Student: The target is a DUF1697 domain-containing protein, and its site mixes glycine-rich loops, positive charges and nonpolar patches. How does a minibinder satisfy all three?

Target: MSKVWIGLFRGINVGGNNKLPMKDLTRLMLAAGLSDVKTYIASGNVVFRSDLGDAVLEALIGDLVETNFGFRPSVFLITLSHLEKVLAENPFRDHEHKGKAQHVFFFKAPPSKIDRDLLDSLKDDSEAYEISDELMYLYAPEGIGRSKMVEKIGRAVKADMTARNLNTVETLRDMAADLEG

Starting binder: MRLAYLAKAVEEERRGFVEQLRELAREEGRPFTIEDIHAMFIVAFVELSEAQRAFFRALDDLEDELKGREMSLEEVERLLREVAREAARELRQ

Backbone model:
């Protein structure tokens, strides 16, 4: 059986820019030889099967979107087994608030700079984070819209990154697990 | 003016959400929940714009009240108009 992948697009279908209809994405990915392609929400989440490696998949998907839609999105690829590890290692998994309170920021490569002093100075007493070279877990029980730490995250953490709320991450894990069988 | 720019940006967020919801309704044909809407407002950037933050705060304020509630597309469109008005009001302060 082919490996099951999760793809996270950054910056598609935002405010009417970089339009990529999910039906068209699905069709193109299937035509390119990827299997069992399913999308979740128009914000750019996809699960699929392939034996190709992550670098090959990134190039393939980037090329097909660029050729057909005229822009090249950043896509973050993760295997089902790695996503399961991300969820299992979530330090906030036993916290009471989950929905809007938890986000995962995925890094494409290790950050070149992490300014923990800035993060800590802006962090509210109710908030918490854990950051590594691969990702950042965020606990913000009042939501990210009210978080000064999140407002300045791009100055504090220098990396190509994308974020999803925990419910989305769990839904994608479930969808990918269903593909596996 | 900064306030006029921000009000325009809030309306663009509302229109973007409505456009995405119409597409999703065609594809899935199921009712929406506040959780669906919240998940569609992803953090695609390292930083959120002032308008995006205001919009997201207004959605966050409603999450507990609406949690698990199923809504038709028409109901969600009305909700998003309310969210946009609240976001714009907040930015004027």
């Amino acid at each position: 059986m082919s490996k099951v992948w999760i793809g996270l697009f950054r910056g598609i279908n935002v405010g009417g820019n970089n339009k990529l209809p999910m039906k068209d994405l699905t069709r193109l990915m299937l035509a390119a030889g990827l299997s069992d392609v399913k999308t979740y929400i128009a914000s750019g989440n996809v699960v699929f099967r392939s034996d190709l490696g992550d670098a090959v998949l990134e190039a393939l998907i980037g090329d097909l979107v660029e050729t057909n839609f005229g822009f090249r999105p950043s896509v973050f690829l993760i295997t089902l087994s790695h996503l399961e590890k991300v969820l299992a290692e979530n330090p906030f998994r036993d916290h009471e608030h989950k929905g809007k309170a938890q986000h995962v920021f995925f890094f494409k490569a290790p950050p070149s700079k992490i300014d923990r002093d800035l993060l800590d100075s802006l962090k509210d007493d109710s908030e918490a984070y854990e950051i590594s070279d691969e990702l950042m877990y965020l606990y913000a029980p009042e939501g990210i819209g009210r978080s000064k730490m999140v407002e300045k995250i791009g100055r504090a953490v220098k990396a190509d990154m994308t974020a999803r709320n925990l419910n989305t991450v769990e839904t994608l894990r479930d969808m990918a697990a269903d593909l596996e069988g | 003016m900064r306030l006029a720019y921000l009000a325009k940006a809030v309306e663009e967020e509302r229109r973007g959400f409505v456009e995405q919801l119409r597409e999703l309704a065609r594809e899935e044909g199921r009712p929406f929940t506040i959780e669906d809407i919240h998940a569609m407002f992803i953090v695609a950037f390292v930083e959120l714009s002032e308008a995006q933050r205001a919009f997201f705060r207004a959605l966050d304020d409603l999450e507990d009240e609406l949690k698990g509630r199923e809504m038709s597309l028409e109901e969600v469109e009305r909700l998003l108009r309310e969210v946009a008005r609240e976001a714009a009001r907040e930015l004027r302060q």

Tutor: We can compare variants, each made from the running best. Every structure and effect on binding here is a computed judgment of a modelled interface, not a measurement.

Student: The first round mutates binder Ile42 to Lys, Phe56 to Asp and Glu90 to Ile. What happens?

Tutor: Ile42 rests against target Ser43 and Arg164, Phe56 against target Ile144, and Glu90 pairs with target Arg146. Predicted affinity decreases sharply, and no reliable pose emerges. Charging two nonpolar contacts while removing a salt bridge is plausibly costly, but the effects can't be separated.

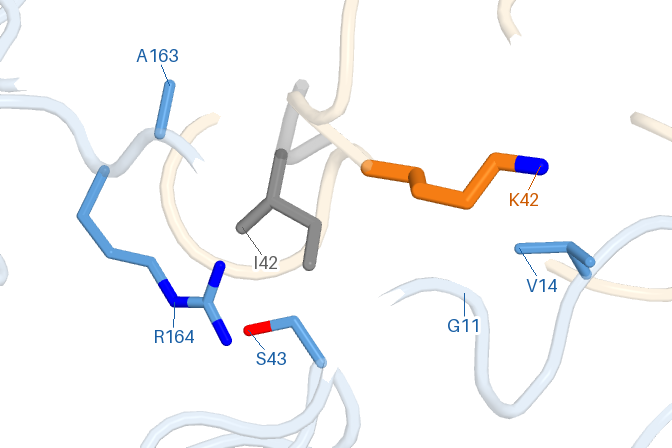
Binder Ile42 to Lys, old side chain gray and new orange, with target Ser43, Ala163 and Arg164 in blue. The close-ups each come from a single predicted structure, whose polar contacts are dashed; the discussion ignores those that don't recur across predictions.

Student: What about Val43 to Leu?

Tutor: Val43, in helix 2, touches target Ile144 and Ala163. The variant ranks about the same, so the start stays. Leucine only grazes target Thr162 and Ala163, suggesting that its extra carbon adds little packing.

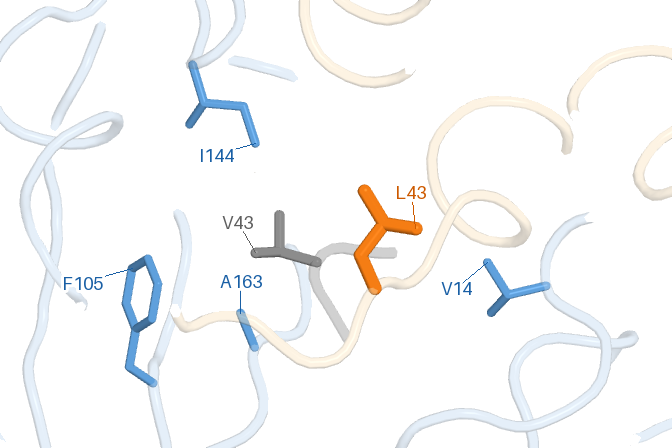
Val43 to Leu, with target Ile144 and Ala163.

Student: And Asp60 to Glu?

Tutor: Asp60, in helix 3, lies against target Lys100 and hydrogen-bonds to it through its own backbone. Predicted affinity increases, making this the running best. Glu60 touches target Lys100, Gly143 and Ile144, and hydrogen-bonds to the backbone of Ile144 and Gly145. The extra methylene probably lets the carboxylate reach that loop's amide groups.

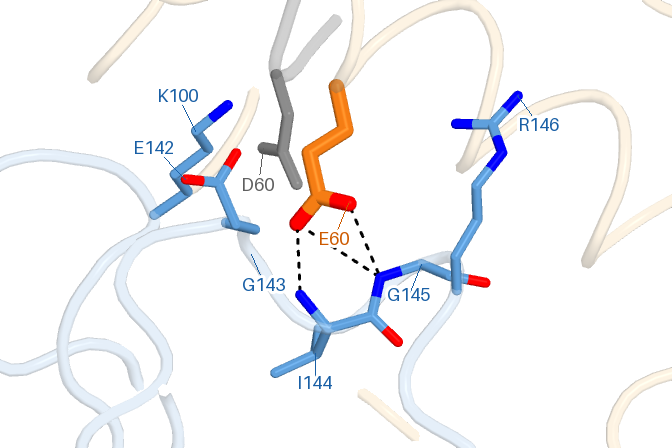
Asp60 to Glu, with target Lys100, Gly143, Ile144 and Gly145.

Student: How do Ala39 to Gln, Phe45 to Ile and Phe56 to Tyr fare together?

Tutor: Ala39 brushes target Ile41, Asn165 and Thr168, Phe45 now skims target Ala163, and Phe56 covers target Ile144 and Gly145. The combination underperforms in silico and is dropped. Yet Gln39 hydrogen-bonds to target Tyr40, Ile45 meets target Phe105, Val150 and Ile153, and Tyr56 keeps the same partners. Binder Glu60 loses its packing against target Ile144, which may matter, but no single mutation can be blamed.

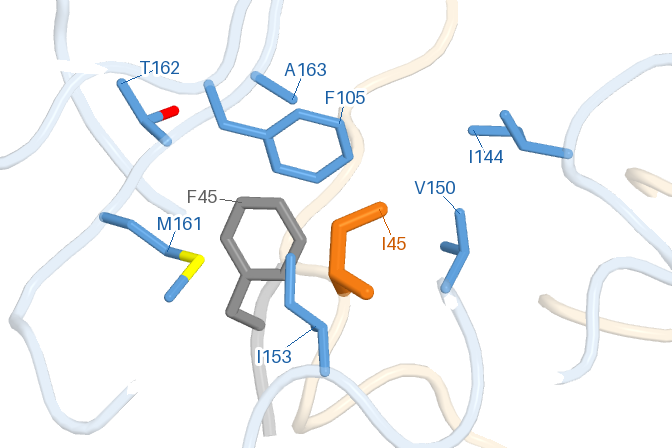
Phe45 to Ile, with target Phe105, Val150 and Ile153.

Student: What about Phe45 to Ala alone?

Tutor: That loop residue has only its faint contact with target Ala163. Predicted affinity is essentially unchanged, and Phe45 stays. Alanine touches target Phe105, and the ring appears dispensable here.

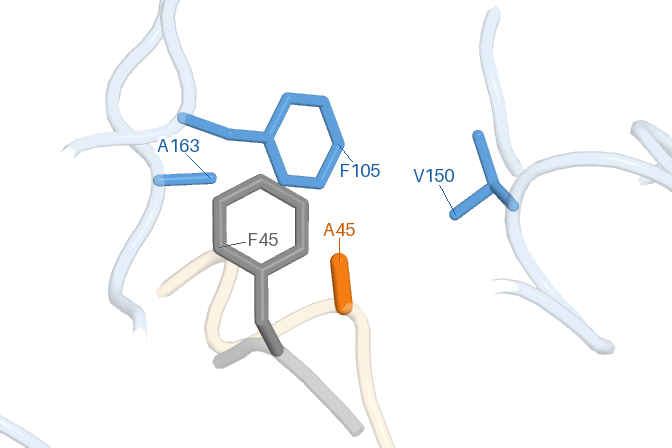
Phe45 to Ala near target Phe105 and Ala163, with the old binder overlaid on the new pose.

Student: And Met40 to Leu?

Tutor: Met40, in helix 2, leans on target Ile41. Leucine ranks worse, so methionine stays. Leu40 touches the same residue, so the contacts don't explain the drop; perhaps a branched side chain fits less comfortably.

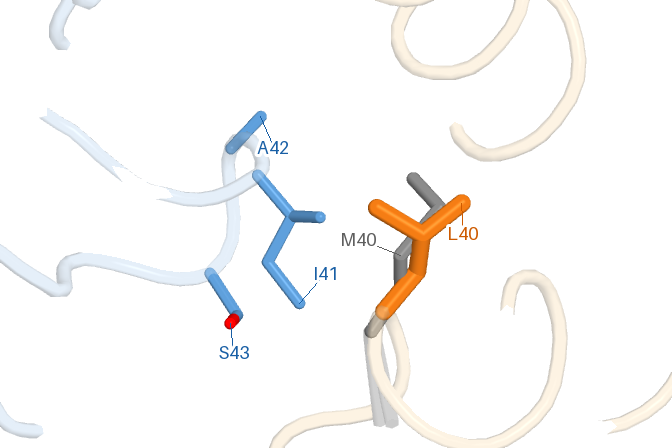
Met40 to Leu, with target Ile41, Ala42 and Ser43.

Student: What does Val43 to Trp do?

Tutor: In the running best, Val43 touches target Ile144. The ranking holds level, and valine is retained. Trp43 lies against target Arg10, Gly11 and Val14, while its backbone hydrogen-bonds to target Thr162, Ala163 and Arg164. The cost of accommodating the ring may offset those gains.

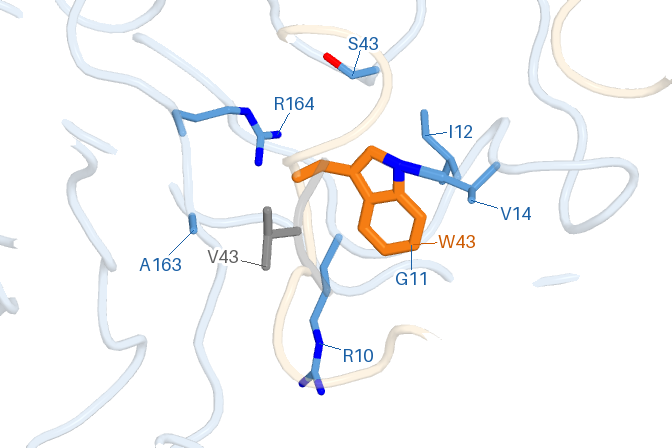
Val43 to Trp near target Arg10, Gly11 and Val14, with the old binder overlaid on the new pose.

Student: Suppose we combine Asp36 to Trp, Arg53 to Asn and Arg57 to Gln?

Tutor: Asp36 grazes target Tyr40 and Ile41, Arg53 has no stable partner, and Arg57 lies against target Gly145 and Arg146, despite the like charge. This variant ranks far worse and is discarded. Without a dependable pose, the cause is unclear; added bulk at 36 or lost packing at 57 could contribute.

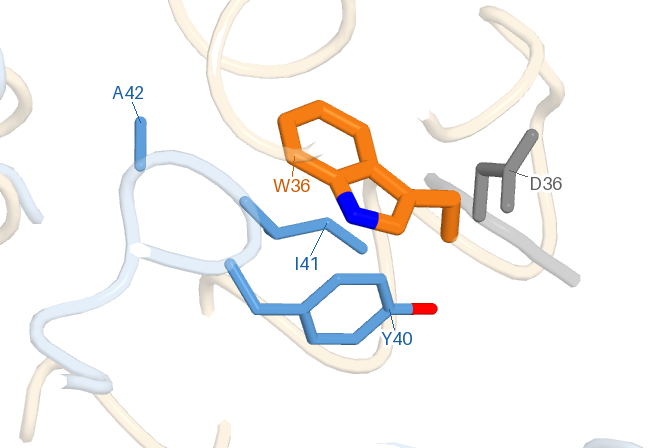
Asp36 to Trp near target Tyr40 and Ile41, with the variant overlaid on the earlier pose.

Student: How about Gln20 to Met?

Tutor: Gln20, in helix 1, contacts target Asn13. The two perform alike in silico, so glutamine stays. Methionine keeps that contact, suggesting it doesn't require an amide.

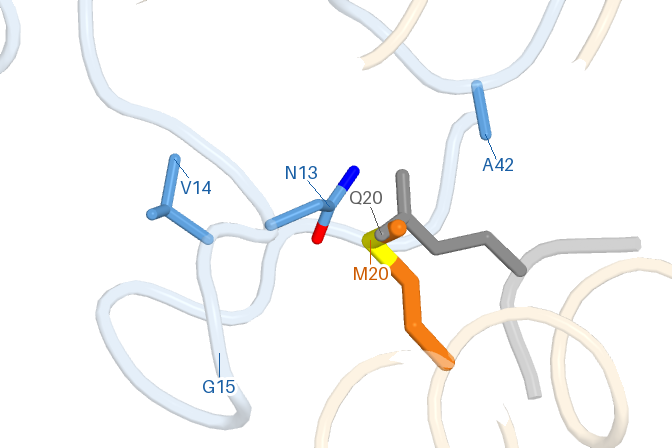
Gln20 to Met, with target Asn13, Val14 and Gly15.

Student: And Phe45 to Arg?

Tutor: Phe45 still only skims target Ala163. Predicted affinity hardly moves, and the mutation isn't kept. Arginine just reaches target Arg10, consistent with a tolerant position in this pose.

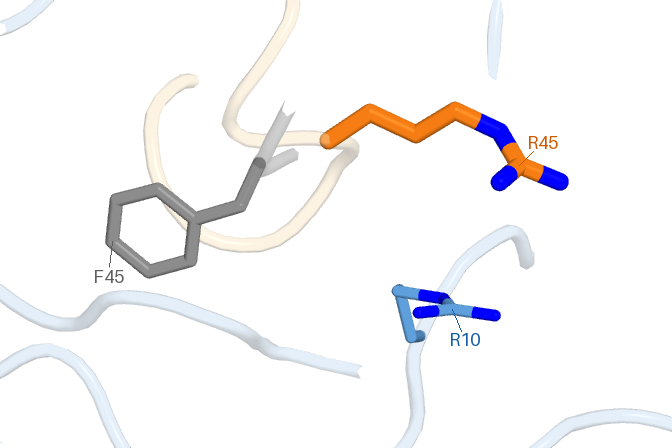
Phe45 to Arg near target Arg10, with the old binder overlaid on the new pose.

Student: What happens with Glu60 to Tyr?

Tutor: Glu60 holds the backbone of target Ile144 and Gly145. Predicted affinity decreases, so glutamate remains. Tyrosine touches target Lys100 and Ile144 without those hydrogen bonds, and binder Phe56 loses contact with the loop. A bulky phenol seems a poor substitute for the carboxylate.

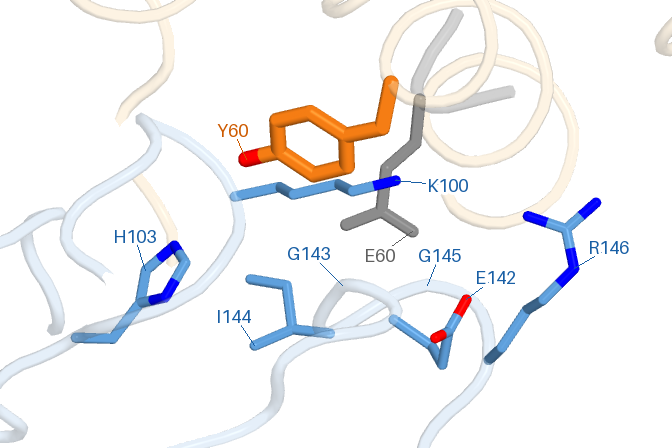
Glu60 to Tyr, with target Lys100, Ile144 and Gly145.

Student: And Ala39 to Ser?

Tutor: Ala39, in helix 2, sits lightly by target Ile41, Asn165 and Thr168. Serine ranks about equally and isn't carried forward. Its hydroxyl bonds to target Asn165 and Thr168, perhaps merely replacing bonds to water.

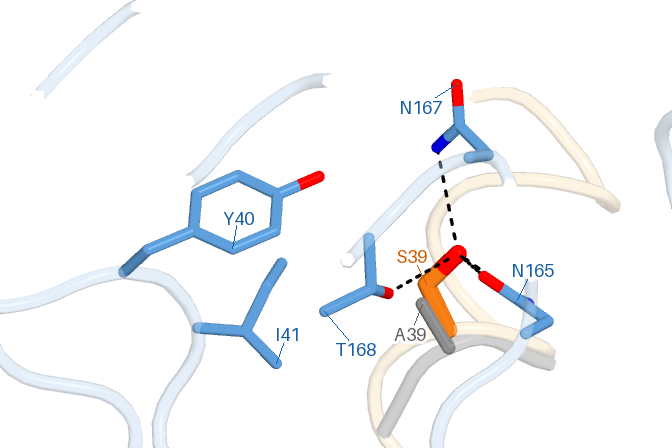
Ala39 to Ser, with target Ile41, Asn165 and Thr168.

Student: What about Val43 to Ser?

Tutor: Valine's partner is still target Ile144. Serine outperforms it in silico and joins the running best. Ser43 hydrogen-bonds to the backbone of target Gly11 and, through its own backbone, to target Thr162. The pose shifts, bringing binder Phe17 and Gln20 against target Gly15 and Gly16, respectively. A small hydroxyl may suit this exposed backbone better than valine, leucine or tryptophan, though the shift could also contribute.

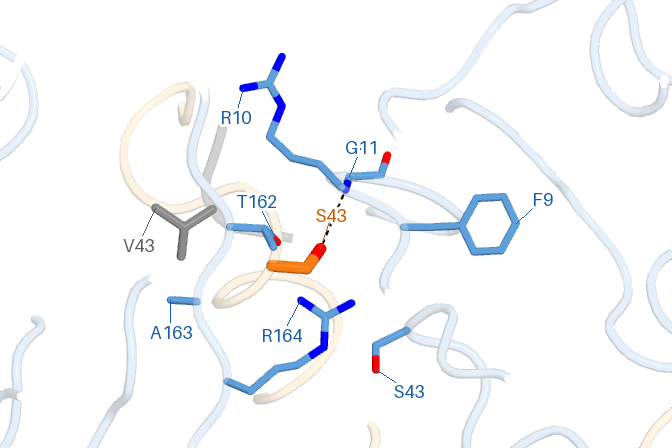
Val43 to Ser near target Gly11 and Thr162, with the old binder overlaid on the new pose.

Student: How does a round with Gly16 to His, Arg53 to Asn and Glu60 to Tyr go?

Tutor: Binder Gly16 brushes target Gly15 and Gly16, Arg53 grazes target Glu151, and Glu60 bonds to the backbone of target Ile144 and Gly145. The trio underperforms badly in silico and is dropped. His16 bonds to the backbone of target Gly15, Asn53 finds no lasting partner, and Tyr60 trades glutamate's hydrogen bonds for bonding to the backbone of target Lys100. Tyrosine probably contributes, since it ranks worse alone. Asn53 appears in two heavy losses but is never isolated.

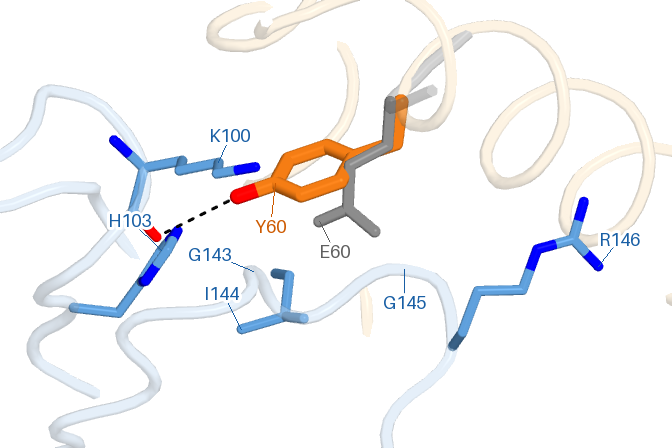
Glu60 to Tyr, with target Lys100, Gly143, Ile144 and Gly145.

Student: And Glu13 to Thr, Phe17 to Thr and Gln20 to Val?

Tutor: Along helix 1, Glu13 grazes target Gly15 and Phe17 rests on it. Gln20 touches target Asn13 and Gly16 and bonds to the backbone of target Asn17. Predicted affinity increases greatly, giving a new running best. Both threonines only skim that loop, while Val20 contacts target Asn13. Binder Glu19 regains a salt bridge with target Lys19, and binder Glu63 bonds to the backbone of target Lys100. Smaller side chains may let the helix settle better, but the credit belongs to the group.

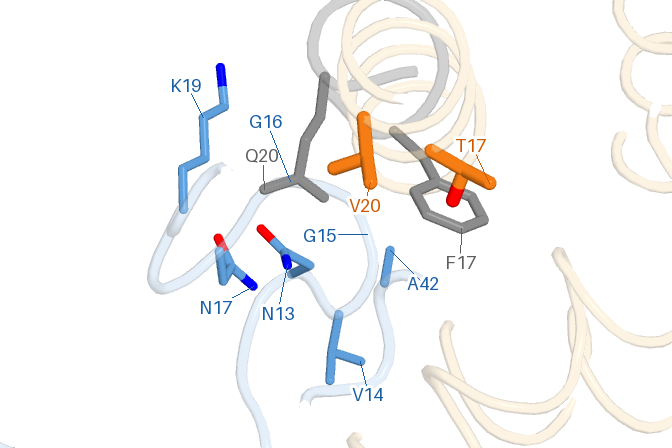
Gln20 to Val and Phe17 to Thr, with target Asn13, Gly15, Gly16 and Asn17.

Student: Which design ranks best overall?

Tutor: That last one, which ranks far better than the start and has a confidently predicted interface. It carries Glu13 to Thr, Phe17 to Thr, Gln20 to Val, Val43 to Ser and Asp60 to Glu.

Final binder: MRLAYLAKAVEETRRGTVEVLRELAREEGRPFTIEDIHAMFISAFVELSEAQRAFFRALEDLEDELKGREMSLEEVERLLREVAREAARELRQ

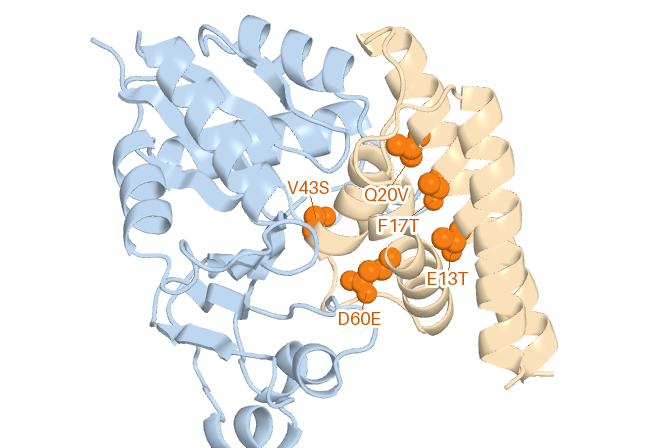
The final complex, target pale blue and binder pale orange, with side chains that differ from the start as orange spheres.

Student: So what does this target want from a binder?

Tutor: The predictions favor side chains that hydrogen-bond to its loop backbones: glutamate at 60 for target Ile144 and Gly145, and serine at 43 for target Gly11. They also favor compact Thr13, Thr17 and Val20 as a set, and methionine over leucine at 40.

In the modelled interface, nonpolar binder Ile42 meets target His103, Ala163 and Arg164, and Phe56 covers target Ile144. Binder acids answer the positive charges, with Glu19 at target Lys19, Glu47 at Arg10, Asp64 at Lys100, and Asp61 and Glu90 at Arg146, though none is tested alone.

The predictions disfavor tyrosine at 60, charging 42 and 56 while removing the acid at 90, and combining Trp36, Asn53 and Gln57. Positions 39 and 45 tolerate the single mutations tried, but extra contacts alone don't ensure higher predicted affinity.